# Redesigning a Minibinder, Edit by Edit

Our target is 2-amino-4-hydroxy-6-hydroxymethyldihydropteridine pyrophosphokinase, and its sequence reads: MIDVFLLLGSNLGDRQSFLSDARNHIKTGIAPIVSASSVYETQSWGKTDEPDYLNQVLYLKTGMPPQQLLETILGIEKLMGRKREEKWGSRIIDIDILFYGHEIINETDLKVPHPELHKRMFTLEPLNEIAPDFIHPVLNKSIFELKSELKSDLHVKKL

The 65-residue minibinder we begin with, our first baseline, reads: SPMYHLQRRRPDLFEAMRQKVGPPLFDKAMQELADAGNEDEEMAVFEKYRPMFDKAWDEGEAELQ

Modelled complex:
């Protein structure tokens, strides 16, 4: 069983309900959720008139190989987001792989650890809530250290 | 970035965009996004290249139809 951290995000429609639906699909299709962060709210990336993002980090244990995990996640996103998505903008649901144990995966369609997680307070805040001592296998720093070092003007509010 | 999100969810469109822009310029833009140190810097880089990415998206989608 591998320790997996997923980031959920939604900035379109009933965002709390979409996060809940995603959690249910993950439980059914991947693994039980061992731990979940609070939901956090931040401004949407790159646009001023879109709803703020809600983000949540999930911790789960799975035997599912990484490429199969990605395919399952993409299937959940497609099932939930059947309506047309806006270019560069609002999304019903995003599910990103932050970590797959301490593995380093660098494939065209799959990079683990998520290459941007350490640059994003909306990722580090919820991740720090549930896994402050987890060590980033590339940067060799804990989540707590990564969060403490990040300089960001964006405010992330725990709901 | 929006570009990494696209790469993972629509690798076909991502590659079509890369070919429409031309790999050297496209890869330079992706490297600048990767080198950004936080959300604000990343957003600034993305906005610098947004017109290029927008055009490539439309051309790439048209090619894939």
């Amino acid at each position: 069983m591998i320790d997996v951290f997923l980031l959920l995000g939604s900035n379109l429609g009933d965002r709390q309900s979409f996060l809940s639906d995603a959690r249910n699909h993950i439980k059914t299709g991947i693994a039980p959720i061992v731990s979940a962060s609070s939901v956090y709210e931040t401004q949407s990336w790159g646009k001023t008139d879109e709803p703020d993002y809600l983000n949540q980090v999930l911790y789960l244990k799975t035997g599912m190989p990484p490429q199969q995990l990605l395919e399952t996640i993409l299937g959940i996103e497609k099932l939930m987001g059947r309506k047309r998505e806006e270019k560069w903008g609002s999304r019903i649901i995003d599910i990103d792989i932050l970590f797959y144990g301490h593995e380093i995966i660098n494939e065209t369609d799959l990079k683990v650890p998520h290459p941007e997680l350490h640059k994003r307070m909306f990722t580090l805040e919820p991740l720090n809530e549930i896994a402050p001592d987890f060590i980033h296998p590339v940067l060799n720093k804990s989540i707590f250290e990564l969060k403490s070092e990040l300089k960001s003007d964006l405010h992330v509010k725990k709901l | 970035s929006p570009m990494y999100h696209l790469q993972r969810r629509r690798p076909d469109l991502f590659e079509a965009m890369r070919q429409k822009v031309g790999p050297p310029l496209f890869d330079k833009a992706m490297q600048e996004l990767a080198d950004a140190g936080n959300e604000d810097e990343e957003m600034a880089v993305f906005e610098k290249y947004r017109p290029m990415f927008d055009k490539a998206w439309d051309e790439g989608e048209a090619e894939l139809q």

Every structure and every outcome in this talk is computed rather than measured: a model predicts each interface and scores how well it should bind.

## Ser1 to Asn, with Glu47 to Thr

This first variant is disfavored by the calculation, so the baseline stays as it is. Ser1 sits in the loop at the start of the binder, where both its backbone and its side chain hydrogen-bond to the target's Glu116. Glu47, in the binder's helix 4, has no steady contact with the target. In the variant, neither Asn1 nor Thr47 settles into a pose we can trust. Asn is still polar and uncharged, so the swap at position 1 looks mild on paper. The contacts don't tell us which edit does the harm.

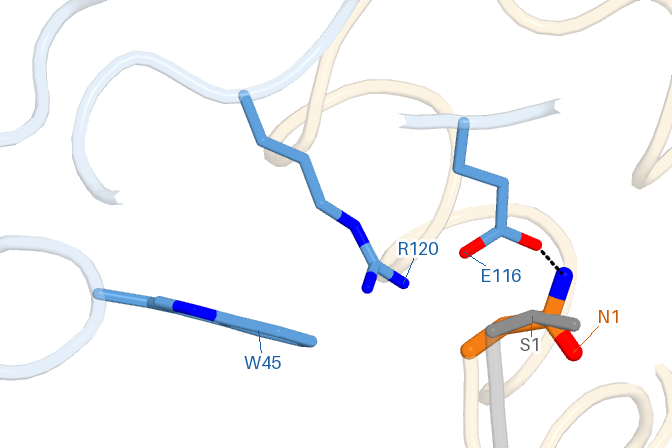
Ser1 to Asn in the binder, with the old side chain in gray, the new one in orange, and the target's Trp45, Glu116 and Arg120 in blue. These views use one predicted model apiece and draw its polar contacts as dashes; the text counts only contacts that most of the models share.

## Phe46 to Met

This variant scores level with the baseline, and the edit is not carried forward. Phe46 lies on helix 4 of the binder, against the target's Trp88. Met46 lies against that same Trp88. The likely reason for the tie is that one nonpolar side chain replaces another on a broad aromatic surface. Elsewhere, the binder's Tyr4 loses its side-chain hydrogen bond to the backbone of target Lys111, with no visible cost in the ranking.

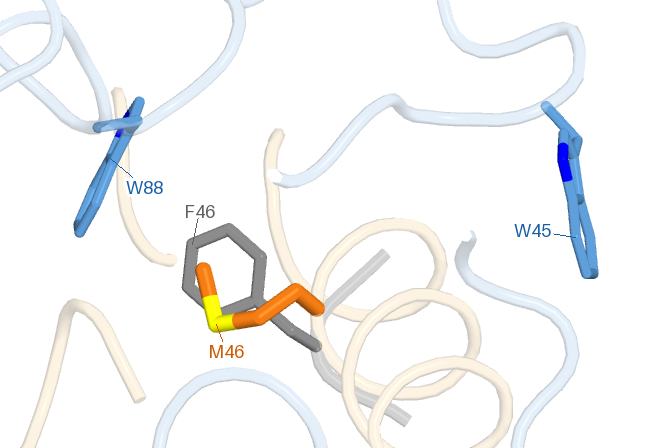
Phe46 to Met in the binder, beside the target's Trp45 and Trp88.

## Arg8 to Ile

Here the variant outperforms the baseline in silico, and it becomes the new baseline. Arg8 is on the binder's helix 1. It forms a salt bridge with the target's Asp96 and rests against Leu70 and Asp96. Ile8 gives all of that up and sits against the target's Asp109 instead.

So we lose a salt bridge and still gain in the score. One inference is that this spot, with target Leu70 and Leu110 close by, suits a nonpolar side chain better than a charged one. The edit stands alone, so the gain belongs to it, but the listed contacts don't fully explain it.

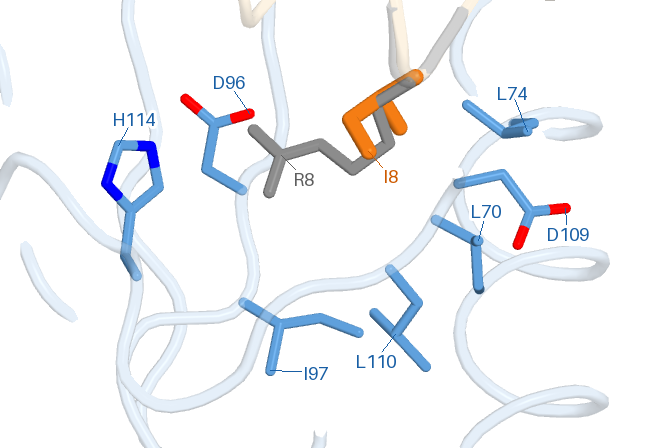
Arg8 to Ile in the binder, with the target's Leu70, Leu74, Asp96, Ile97, Asp109, Leu110 and His114.

## Phe53 to Tyr, with Trp57 to Tyr

On the Ile8 baseline, this pair is expected to be a weaker binder, and neither edit is kept. Both positions are on helix 4. Phe53 packs against the target's Trp88, and Trp57 covers both Lys87 and Trp88. The two Tyr side chains touch exactly the same target residues. Glu39 of the binder even gains contacts, including a side-chain hydrogen bond to target Ser152.

A contact list therefore misses the problem. Tyr is smaller than Trp, so position 57 may cover less of the target, but the two edits come together and can't be separated here.

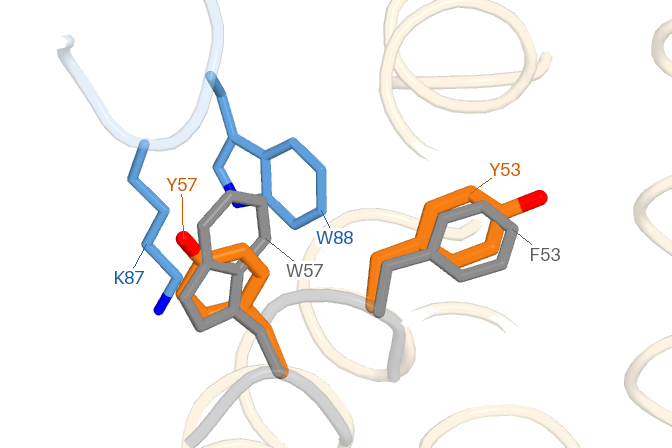
Phe53 to Tyr and Trp57 to Tyr in the binder, against the target's Lys87 and Trp88.

## Ile8 to Leu, Arg9 to Asn and Met17 to Asn

This triple variant is strongly disfavored by the calculation, and the baseline holds. Before the edits, the binder's Ile8 touches target Asp109. Its neighbor Arg9 forms salt bridges with target Glu77 and Asp96, hydrogen-bonds through its side chain to the backbone of Ile95, and packs on Leu74. Met17, on helix 2, leans on target Trp88.

None of the three new side chains finds a dependable pose. Asn9 carries no charge, so it can't form salt bridges with those two acids, which is a plausible part of the large drop. How much each edit contributes stays open.

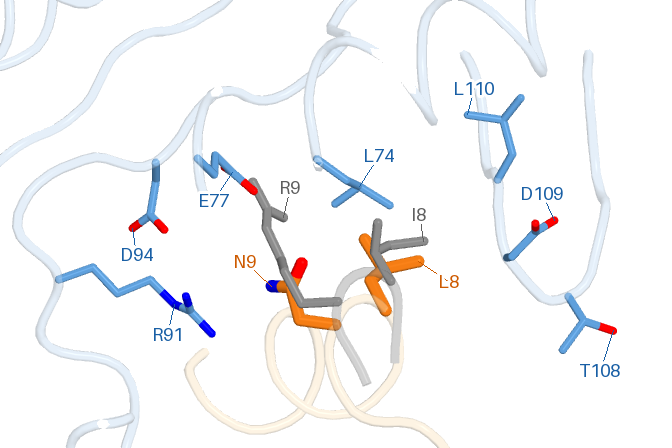
Ile8 to Leu and Arg9 to Asn in the binder, with the target's Leu74, Glu77, Arg91, Asp94, Thr108, Asp109 and Leu110.

## Ser1 to Gly, Gln7 to Arg and Asp40 to Glu

This combination is superior by the score, and all three edits enter the baseline. Gly1 has no side chain to offer, yet its backbone keeps the hydrogen bond to target Glu116. Arg7, on helix 1, keeps Gln7's side-chain hydrogen bond to the backbone of target Thr108, but brings its positive charge near target Lys111.

The richest change is at position 40, on helix 4. Asp40 hydrogen-bonds to the backbone of target Asp153 and packs on Leu154. Glu40 keeps both contacts and adds a hydrogen bond to Ser152, another to the backbone of Leu154, and packing on Trp45 and Ser152. Its longer side chain probably helps it reach them, though the gain belongs to the trio.

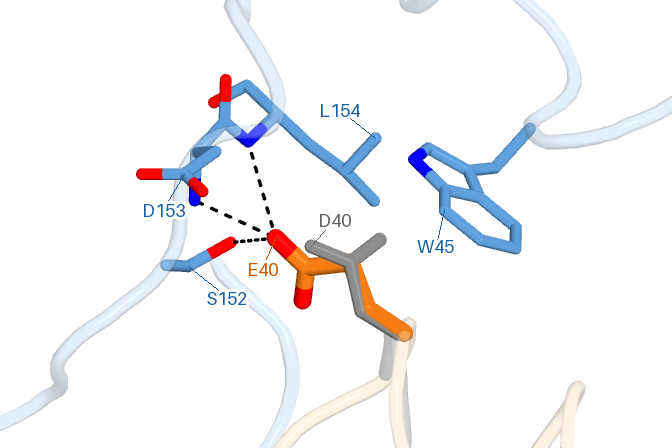
Asp40 to Glu in the binder, near the target's Trp45, Ser152, Asp153 and Leu154.

## His5 to Ser, Phe46 to Tyr and Trp57 to Tyr

By a wide margin, this variant underperforms the baseline in silico, and nothing is carried forward. His5, on helix 1 of the binder, packs on target Arg91 and hydrogen-bonds to both Arg91 and Asp94. Phe46 and Trp57 contribute aromatic packing on target Trp88, with Trp57 also covering Lys87.

After the edits, the model commits to no clear placement for any of the three. Ser is much smaller than His, so it likely can't span the same contacts with Arg91 and Asp94. That is one candidate among three simultaneous changes.

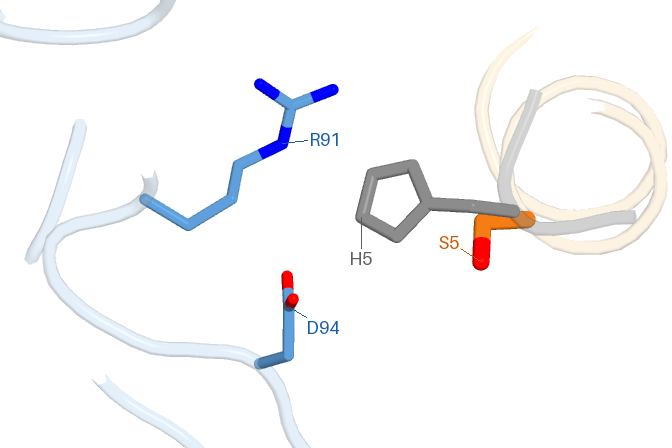
His5 to Ser in the binder, laid onto the earlier design's pose, with the target's Arg91 and Asp94.

## Leu6 to Phe, with Arg50 to Val

This pair is predicted to destabilize the complex by a large amount, so the baseline is unchanged. Leu6, on helix 1, packs on the target's Trp88, and so does Phe6. Arg50, on helix 4, only grazes Trp88, and Val50 makes no steady contact at all.

The visible damage is next door. The binder's Pro2 comes off Trp88, and His5 loses both its packing and its hydrogen bond with target Arg91. Phe is bulkier than Leu, so it may be crowding its neighbors, but Val50 could share the blame.

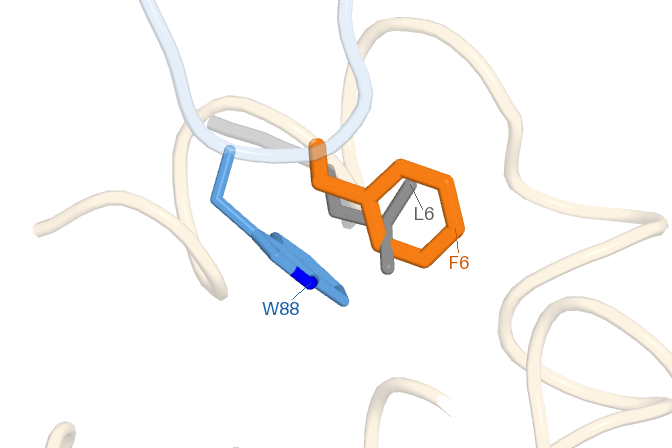
Leu6 to Phe in the binder, facing the target's Trp88.

## Arg50 to Lys, with Phe53 to Tyr

The calculation sees no real difference between this variant and the baseline, and the edits are set aside. Lys50 skims target Trp88 much as Arg50 does, and Tyr53 packs on Trp88 as Phe53 does. Around them, the binder's Glu42 gains a salt bridge with target Lys119, while Leu6 loses its contact with Trp88.

Both swaps are conservative: one keeps the positive charge, the other keeps an aromatic ring. That probably accounts for the tie. It also shows that Tyr53 can be tolerated, at least in this company.

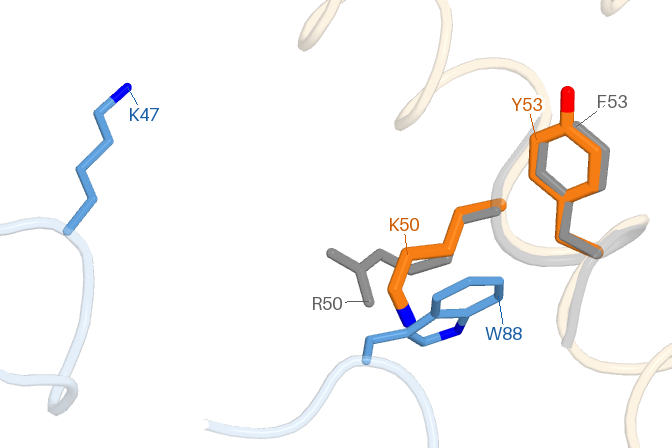
Arg50 to Lys and Phe53 to Tyr in the binder, with the target's Lys47 and Trp88.

## Glu42 to Leu

This single edit is inferior by the score, and Glu42 stays in the baseline. On helix 4, Glu42 forms a salt bridge with the target's Arg120, while its negative charge also lies uncomfortably near target Glu116. Leu42 removes that repulsion and packs on Glu116, but it can't pair with Arg120. The binder's Glu39 picks up a salt bridge to Arg120 instead.

That substitute evidently isn't enough. The inference is that an acid at position 42 is worth more beside Arg120 than it costs beside Glu116.

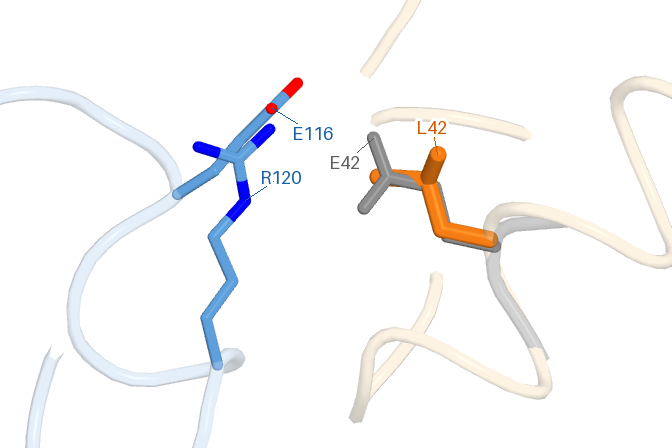
Glu42 to Leu in the binder, next to the target's Glu116 and Arg120.

## Met30 to Leu

Predicted binding is essentially unchanged here, and the baseline keeps Met30. This residue is on helix 3 and has no steady contact with the target, before or after the edit. The model does show losses elsewhere: the binder's Arg9 no longer packs on target Leu74, and Asp54 loses its salt bridge with target Lys87. Neither moves the ranking noticeably. Trading one nonpolar side chain for another, away from the target, would be expected to matter little.

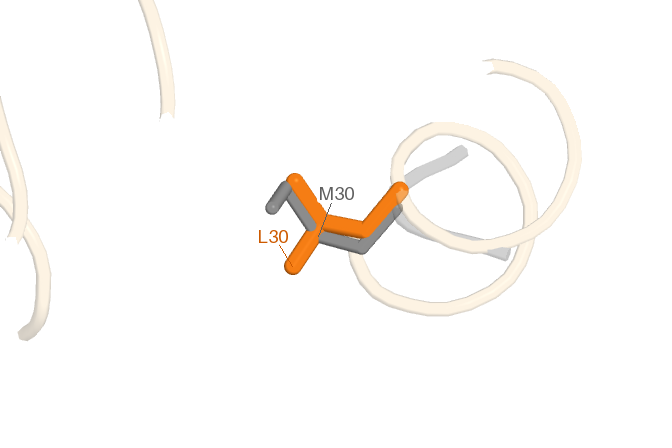
Met30 to Leu in the binder, with no target residue close enough to be drawn.

## Arg7 to Gln, with Arg50 to Lys

This variant is favored by the calculation and becomes the new baseline. Position 7 returns to the Gln of the starting design. Gln7 keeps the side-chain hydrogen bond to the backbone of target Thr108 and no longer sets a positive charge beside target Lys111. Removing that repulsion is a reasonable partial explanation.

Lys50 now packs on target Trp88, where Arg50 only skims it. The binder's Ile8 also gains contact with target Leu70, while Leu6 and Met17 let go of Trp88. The gain belongs to the pair, and we can't divide it.

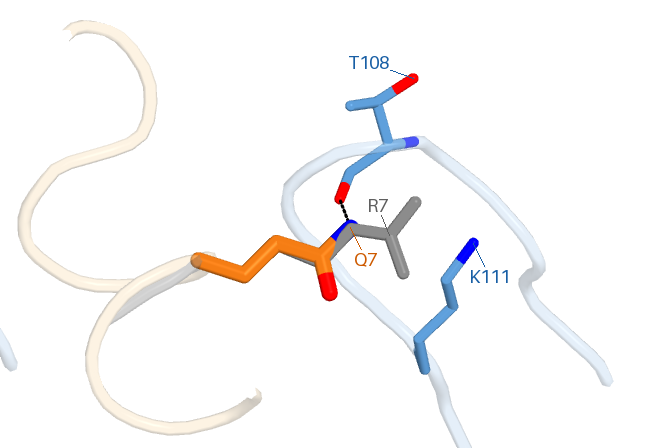
Arg7 to Gln in the binder, near the target's Thr108 and Lys111.

## Arg9 to Lys

Though it's a single, charge-preserving edit, this variant is expected to be a much weaker binder, and Arg9 stays. Lys9 keeps the salt bridges with target Glu77 and Asp96, and the side-chain hydrogen bond to the backbone of Ile95. It adds packing on Glu77 and Arg82, but its charge now sits near that of Arg82.

That repulsion may contribute. Still, the contacts don't explain so large a drop. What we learn is that a positive charge alone doesn't replace Arg9.

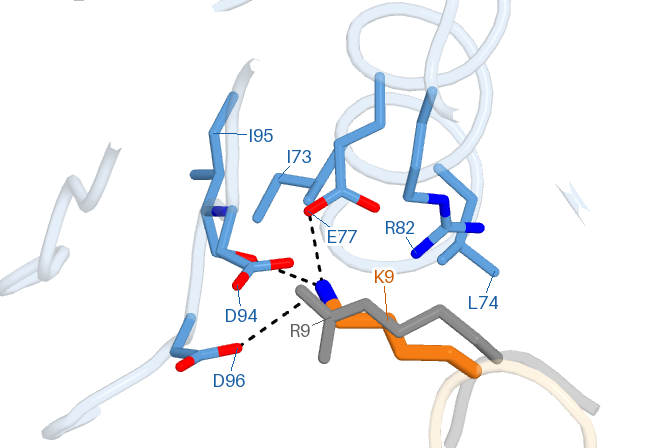
Arg9 to Lys in the binder, with the target's Ile73, Leu74, Glu77, Arg82, Asp94, Ile95 and Asp96.

## Tyr4 to His, Arg10 to His and Asn38 to Gly

This trio is far inferior by the score, and the baseline stands. Tyr4, on helix 1, hydrogen-bonds through its side chain to the backbone of target Lys111 and packs on Lys111, His114 and Pro115. His4 keeps the packing and adds Glu116, but loses the hydrogen bond. Arg10 barely meets target Arg84, and His10 has no steady contact.

In the loop before helix 4, Asn38 hydrogen-bonds to the backbone of target Lys151. Gly38 has no side chain with which to do so. Glu40 also loses its bond to Ser152 and its packing on Leu154. Lost hydrogen bonds probably matter here, but no single edit can be charged with the result.

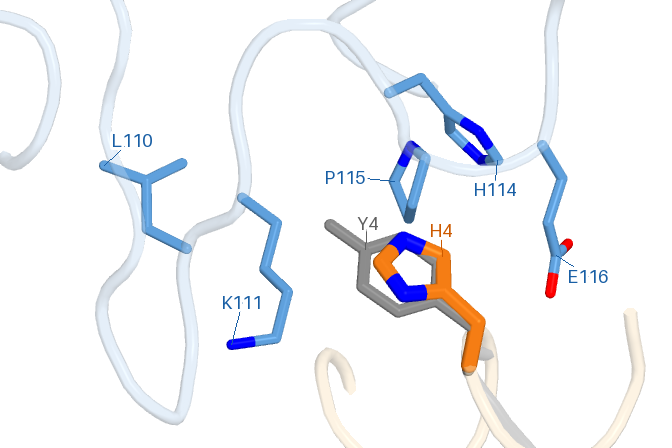
Tyr4 to His in the binder, with the target's Leu110, Lys111, His114, Pro115 and Glu116.

## Ile8 to Leu, Gly37 to Tyr and Lys50 to Met

This variant is predicted to destabilize the complex, and none of its edits is kept. Leu8 still touches target Asp109 but loses Leu70. Met50 packs on Trp88, as Lys50 does. Tyr37, in the loop before helix 4, looks generous: it hydrogen-bonds to the backbones of target Glu149 and Lys151 and packs on Leu150 and Lys151, where Gly37 hardly makes contact.

More contacts, then, yet a poorer prediction. The poorer fit of Leu8 beside Leu70 may play a part, but the three edits remain tangled.

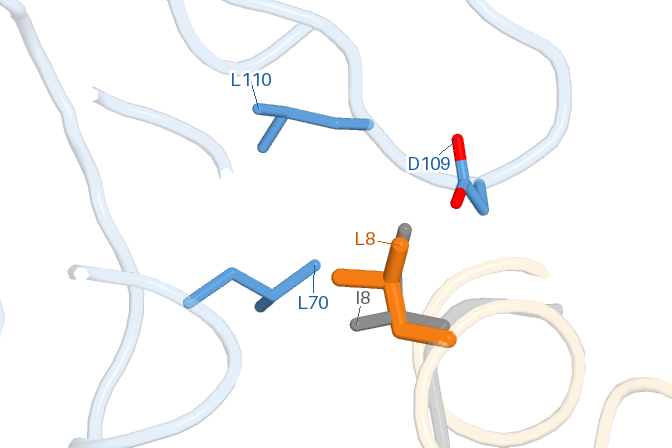
Ile8 to Leu in the binder, with the target's Leu70, Asp109 and Leu110.

## Gly1 to Ala, Arg9 to Tyr and Glu40 to Arg

The calculation strongly disfavors this variant, and the baseline is retained. Three working contacts are disturbed at once: the backbone hydrogen bond from Gly1 to target Glu116, the salt bridges from Arg9 to Glu77 and Asp96, and Glu40's hydrogen bonds and packing around Ser152 to Leu154. None of the replacements has a reliable modelled position.

Tyr9 lacks the positive charge that pairs with two target acids, which likely hurts. Ala1 and Arg40 may add to the loss.

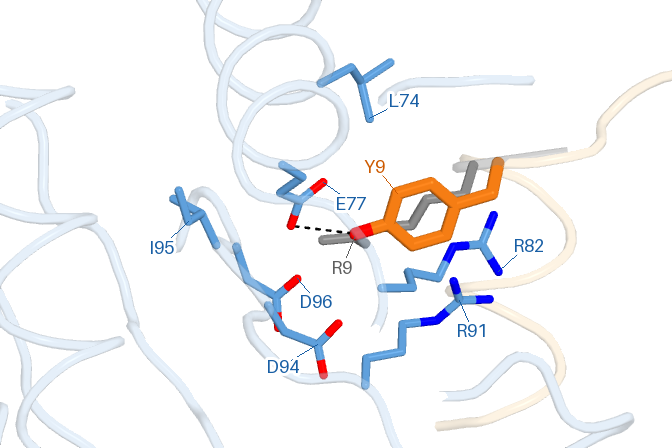
Arg9 to Tyr in the binder, with the target's Leu74, Glu77, Arg82, Arg91, Asp94, Ile95 and Asp96.

## The design we end with

The overall best is the baseline set by the Arg7 to Gln and Arg50 to Lys variant. It differs from the starting design by Ser1 to Gly, Arg8 to Ile, Asp40 to Glu and Arg50 to Lys, and it is predicted to be a far stronger binder than the start. Its sequence is: GPMYHLQIRRPDLFEAMRQKVGPPLFDKAMQELADAGNEEEEMAVFEKYKPMFDKAWDEGEAELQ

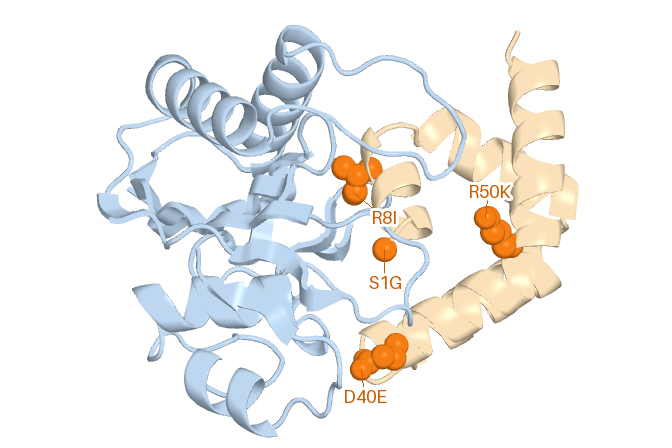
The whole final complex, with the target in pale blue, the binder in pale orange, and the side chains that differ from the start as orange spheres.

## What this target wants from a binder

The predictions favor a nonpolar, largely aromatic cover over target Trp88. Binder positions 46, 53 and 57 supply much of it. Met is tolerated at 46, and Tyr at 53 in one pairing. Both variants with Tyr57 do worse, always alongside other edits, so keeping Trp57 is the cautious choice.

At position 9, the predictions want Arg facing target Glu77 and Asp96. Lys fails there on its own, and Asn and Tyr appear only in variants that fall far behind. Next door, position 8 prefers Ile to Arg, while Leu appears only in losing combinations.

Near target Arg120, position 42 favors an acid. At position 40, Glu makes a fuller set of contacts than Asp around target Ser152 to Leu154, and it arrives in a winning group. Tyr4, His5 and Asn38 each make hydrogen bonds that disappear or can't be placed in much poorer variants, so they are sensible to keep, though none is tested alone.

As for what to avoid, the predictions warn against removing charges that pair with the target, and perhaps against adding bulk at position 6. They also caution against counting contacts: Tyr37 and Lys9 both add some, and both belong to variants that lose.